Editing a minibinder against a putative Cytophagales hydrolase

The target is a putative hydrolase or acyltransferase of the alpha/beta superfamily from Cytophagales, possibly a single domain of it.

Target sequence: MISFTKQGAGKPIILLHGFCETKEMWKIFSEQLSKSHKVYCLDLPGFGESSLKVSQLNLEEVAVTLHDWMEEQEIQKPIIIGHSLGGYVALAMAELMGSEIDGIGLFHSTAFADDQEKKHTRNKTITFIKKHGVEKFIDSFVPPLFSAQHQERLVEEIATLIQYGKKTAKKTVIAYIQAMRDRKDRFEVWKTFGGAKLMIAGTLDPAIKIEASKEHEPFATAYHELEGVGHMGMFEAKKPSLIYVLAFLEKGSTQI

Starting binder: KRKMTKLERIQFYSELAKAFKEIKNEEELKEILNSPKYKDIDSDDLYNLSLAFYEIFGKSFGDF

All structures and outcomes are computed, with each mutant judged by how a prediction model rates its interface.

The first mutant, Y13R+F61Y, brings a large predicted loss against the starting binder, which stays the incumbent. Y13, in the binder's first helix, lies against target D139, S140 and P143, while loop residue F61 touches target S140. The mutant cannot be placed reliably, so its contacts are unknown. Arginine may be a poor substitute for a ring against proline, but either edit could be responsible.

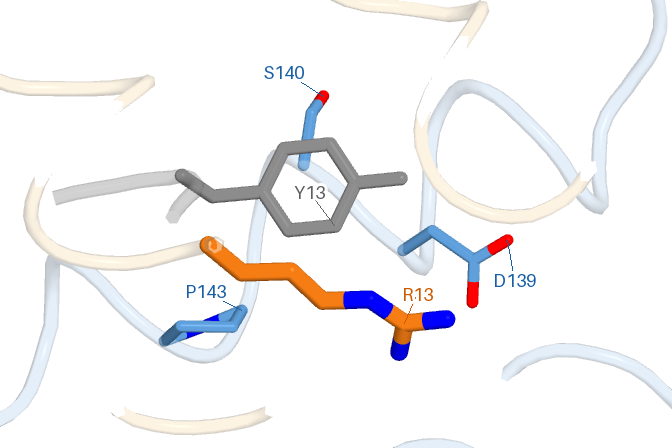
Y13R laid onto the starting pose by target D139, S140 and P143, with the old side chain gray, the new one orange and target residues blue. Here and below, any dashes link polar atoms that lie close in one sampled model; the text goes by what most predictions agree on, which may be fewer bonds.

With D42V+I56E, predicted binding is improved, and both edits carry forward. Loop position 42 has no lasting target contact in either form. In the third helix, E56 keeps isoleucine's contacts with target K124 and F128 and adds T127. An acid plausibly suits this lysine-bearing surface. Elsewhere, binder S14 gains a hydrogen bond to the backbone of target P143 and binder A17 meets target P144, so the benefit may be partly indirect.

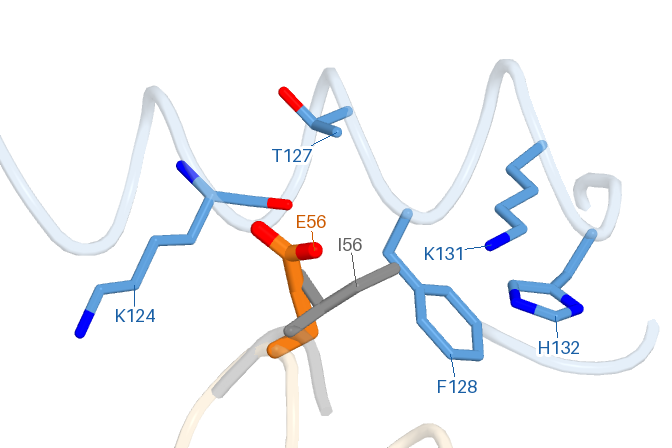
I56E among target K124, T127, F128, K131 and H132.

Predicted affinity falls sharply for K6R+S14D, which yields no trustworthy pose. In the incumbent's first helix, K6 forms a salt bridge with target E156, and S14 hydrogen-bonds to target Q151 and the P143 backbone. Arginine keeps the charge, whereas aspartate cannot donate a hydrogen bond to a backbone carbonyl. That makes S14D the likelier cause, though it is not tested alone.

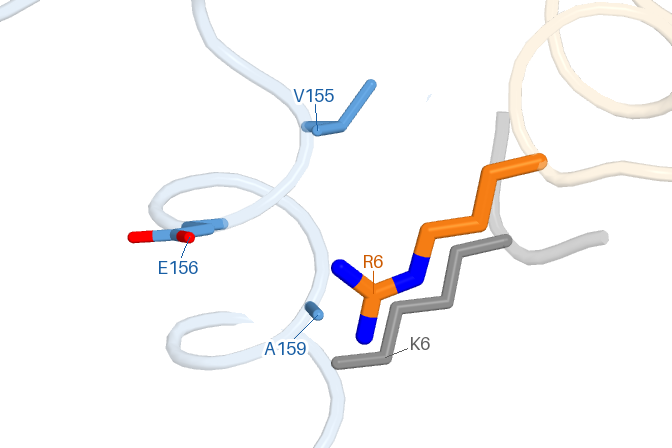
K6R beside target V155, E156 and A159.

K6I+E56F leaves predicted binding about unchanged, and the incumbent stays. I6 gives up the salt bridge to target E156 for a nonpolar contact with V155. F56 still rests on target T127 and F128, and its backbone hydrogen-bonds to K124. Neither charge appears indispensable, although opposing effects could be cancelling.

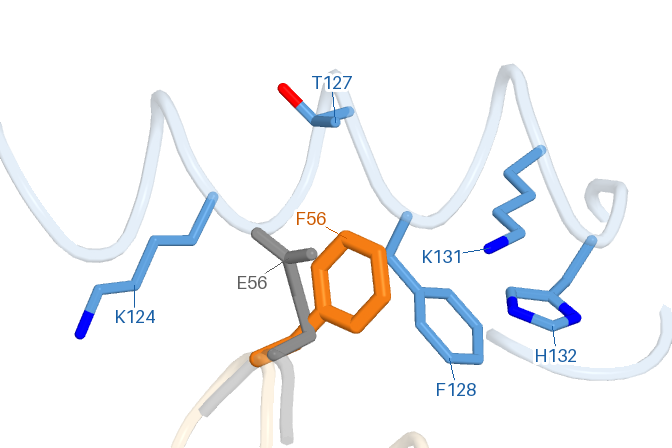
E56F with target K124, T127, F128, K131 and H132.

Y13H+L49M is roughly level with the incumbent by the score and is set aside. The smaller H13 ring covers the same target residues, D139, S140 and P143, and adds a hydrogen bond to S140. In the third helix, M49 retains leucine's contacts with target F128 and K136 and also reaches H132. Preserving the packing seems enough to hold the level, while the additions bring no evident benefit.

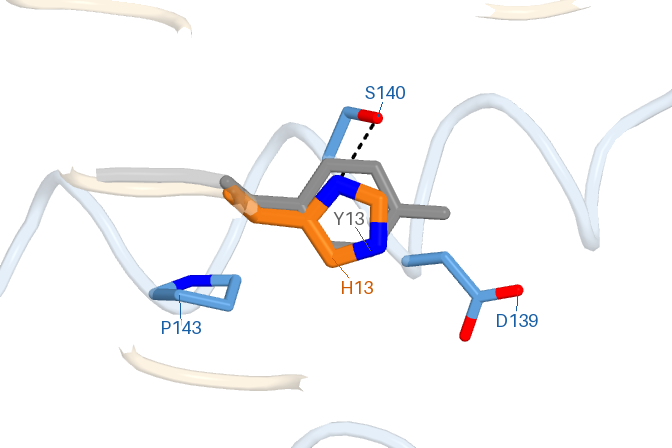
Y13H against target D139, S140 and P143.

The modelled interaction gets weaker with R2K+F64I, so neither edit is kept. Position 2 stays out of steady contact. At the binder's C-terminus, I64 keeps phenylalanine's backbone hydrogen bond to target K118 and its contacts with F137 and F141. A branched side chain may fit those rings less well, but the unchanged contacts do not explain the loss.

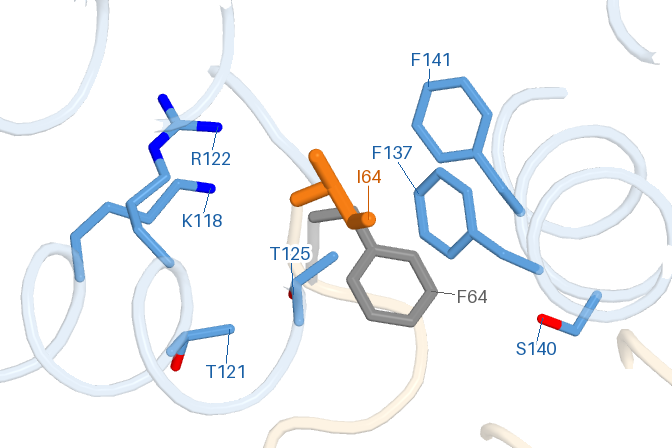
F64I near target K118, F137 and F141.

A52N+F53Y, both in the third helix, makes little difference to predicted affinity and is dropped. Position 52 only grazes target H132 before and after. Y53 keeps the ring against target F128 and S140 and adds hydrogen bonds to S140 and the K136 backbone. Meanwhile binder E56 loses contact with target K124 and T127, perhaps offsetting the new bonds.

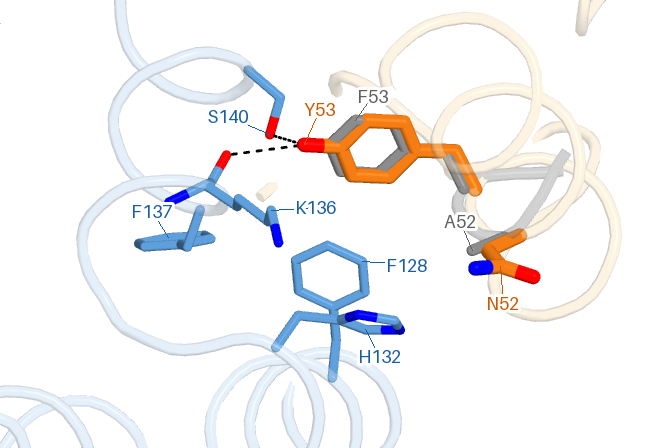
F53Y and A52N beside target F128, H132, K136 and S140.

L49F+F61L is inferior to the incumbent by the score. F49 touches target F128 and K136 as leucine does, but L61 loses the contact with target S140. Binder E56 trades target K124 and T127 for a salt bridge to K131 and a hydrogen bond to H132, and binder K21 comes near the like-charged target K209. The lost ring at 61 and this repulsion are both plausible costs.

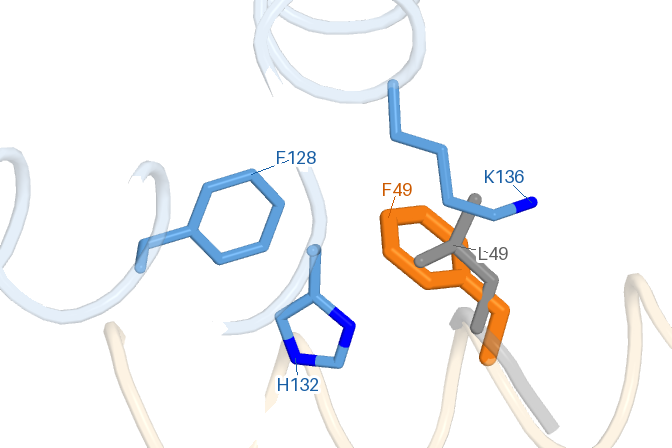
L49F next to target F128, H132 and K136.

For D63M+F64Q, predicted binding is essentially unchanged, and the incumbent holds. Both tail residues lose their backbone hydrogen bonds to target K118, and M63 merely brushes target P206, A207 and K209. Q64 leaves target F137 but keeps F141, touches T121 and hydrogen-bonds to T125, while binder E56 pairs with target K131. These polar contacts may compensate, suggesting that position 64 need not be aromatic.

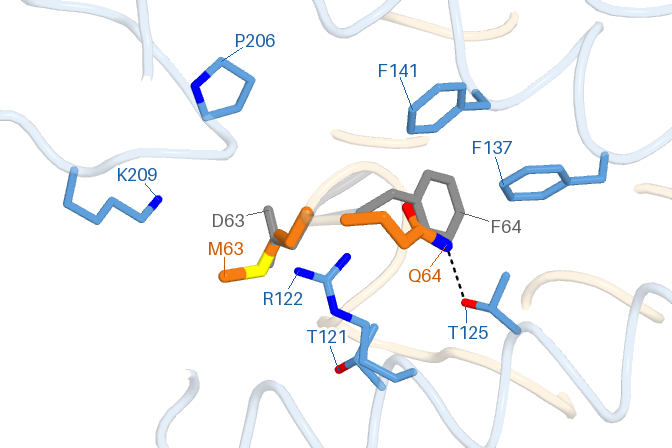
F64Q and D63M among target T121, T125, F137, F141, P206 and K209.

A predicted loss follows L7V+F64Y, which is discarded. In the first helix, the shorter V7 keeps target V155 but no longer reaches E152. Y64 stays against target F137 and F141, with its backbone hydrogen bond moving from K118 to R122. Binder E56 again swaps target K124 and T127 for K131 and H132. Thinner packing at 7 or the shifted tail could account for the decline.

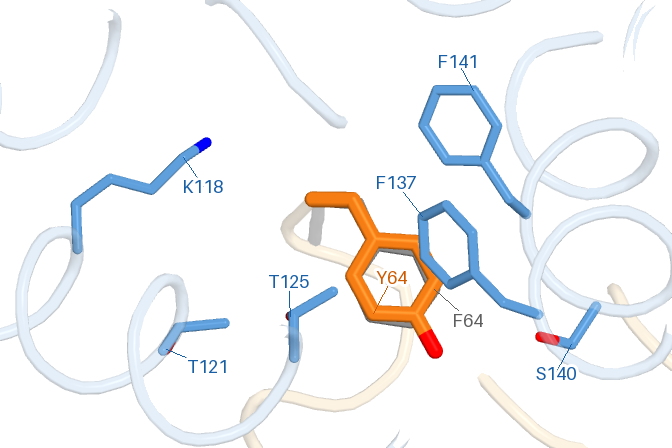
F64Y near target K118, F137 and F141.

F57M+D63H produces no clear predicted gain or loss and is not adopted. In the third helix, M57 covers target K124, T125 and F128 as phenylalanine does, adding a backbone hydrogen bond to K124. H63 keeps the bond to target K118, which needs only its backbone. Binder E56 shifts toward target K131 and H132, while binder L49 and F53 lose target F128 and S140, respectively. A flexible nonpolar side chain seems adequate at 57.

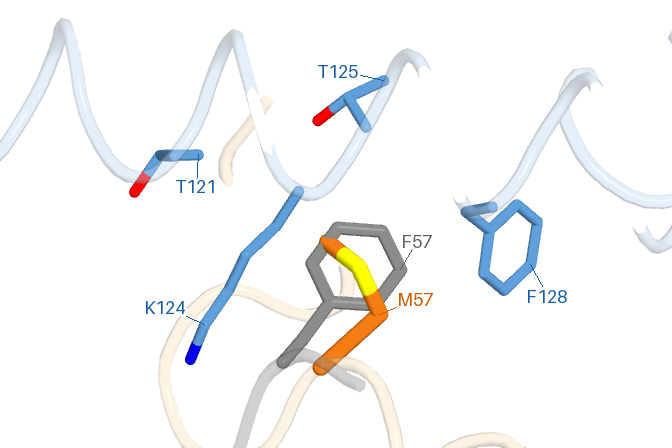
F57M against target T121, K124, T125 and F128.

Predicted affinity rises with I10F+L49D, the new incumbent. In the first helix, F10 keeps target P143, V155 and I158, gives up Q151 and extends to A159 and I162, apparently filling more of this nonpolar patch. D49 leaves target F128 but forms a salt bridge with K136, which leucine, methionine and phenylalanine cannot do. Binder L7 gains target Q151 and binder Y13 gains P144, while the S14 bond to target P143 and the A17 contact with P144 disappear. Either edit could supply the gain.

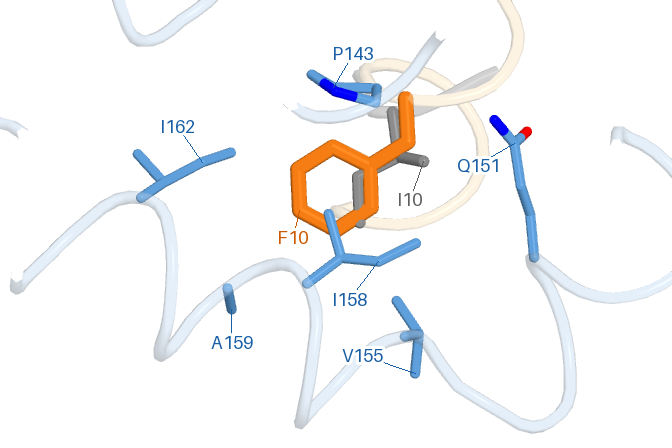
I10F among target P143, Q151, V155, I158, A159 and I162.

D45E+S60D leaves the modelled interaction about as strong as before, so the incumbent remains. From the third helix, the longer E45 reaches target K136 for a new salt bridge. In the loop, D60 exchanges serine's contact with target T121 for a salt bridge to K124, but sits near the acidic E117. Repulsion may cancel attraction there, and target K136 already has a partner in binder D49.

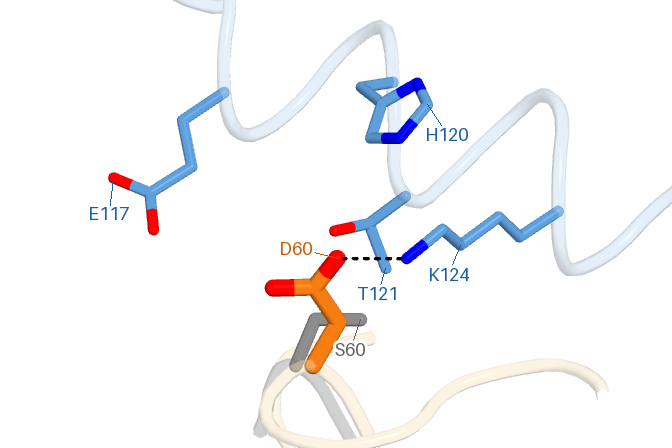
S60D with target E117, H120, T121 and K124.

A17V+E27D is superior by the score, and both edits enter the incumbent. In the first helix, V17 reaches target P144, which alanine no longer touches steadily. Position 27, in the second helix, makes no stable target contact with either acid. Valine's added nonpolar bulk against the proline ring is the likelier explanation, though an indirect effect of E27D remains possible.

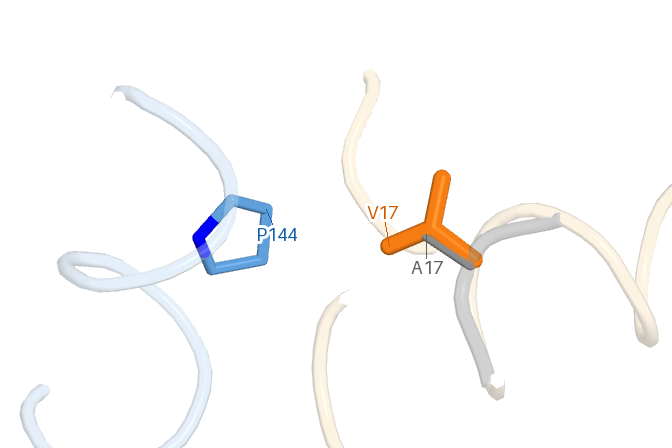
A17V beside target P144.

With F10I+F64Y, predicted binding stays about the same, and the incumbent stands. I10 regains target Q151 but loses A159 and I162, and binder L7 and Y13 lose target Q151 and P144, respectively. Y64 holds target K118, F137 and F141 while adding T125 and a hydrogen bond to S140. The tail may make up for the smaller residue at 10, or F10 may matter little. Tyrosine's apparent acceptability here also casts suspicion on L7V in the earlier pairing, although the backgrounds differ.

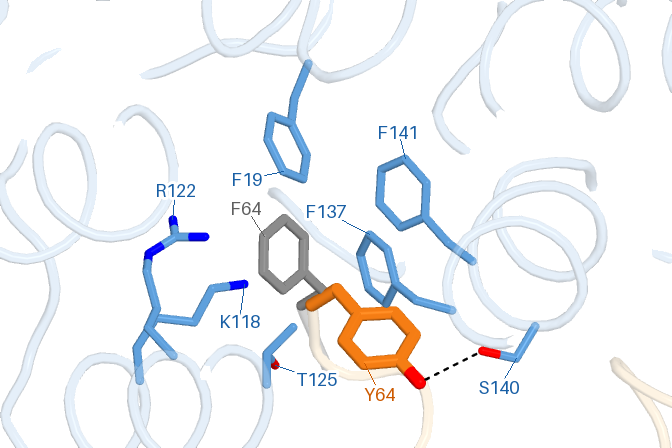
F64Y among target K118, T125, F137, S140 and F141.

The best design carries I10F+A17V+E27D+D42V+L49D+I56E. It is far superior to the start by the score, and its interface is predicted with confidence.

Final binder: KRKMTKLERFQFYSELVKAFKEIKNEDELKEILNSPKYKDIVSDDLYNDSLAFYEEFGKSFGDF

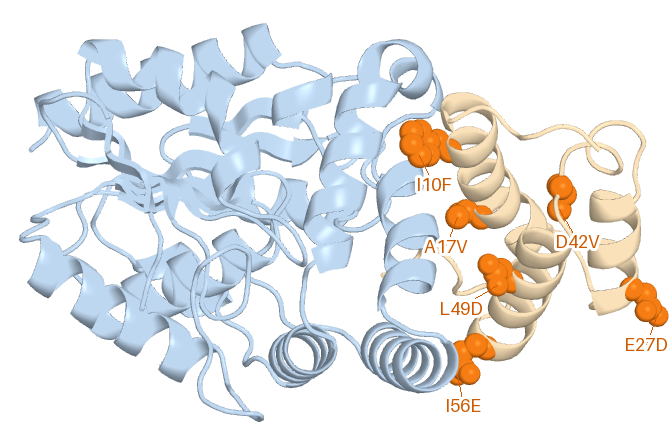
The final complex, with the target pale blue, the binder pale orange and side chains that differ from the start as orange spheres.

On the binder's first helix, the predictions favor nonpolar coverage of the target's prolines and their surroundings: F10, or possibly isoleucine, against target P143, V155 and I158, a ring at 13 over target D139, S140 and P143, and V17 on target P144. They also favor keeping leucine at 7 and a small hydrogen-bonding serine at 14, facing target Q151.

On the third helix, they favor an aromatic residue at 53 and phenylalanine or methionine at 57 around target F128. Beside these, binder D49 and E56 pair with target K136 and K131, although nonpolar residues are tolerated at both positions. In the tail, binder F61 rests on target S140, the backbone of 63 and 64 bonds to target K118, and F64 meets target F137 and F141, with tyrosine or glutamine workable in some combinations.

The pairs most worth avoiding are Y13R+F61Y and K6R+S14D, followed by those that put valine at 7, leucine at 61 or isoleucine at 64. Extra hydrogen bonds and salt bridges often bring no predicted gain, and because every mutant pairs two edits, preferences at individual positions remain inferences.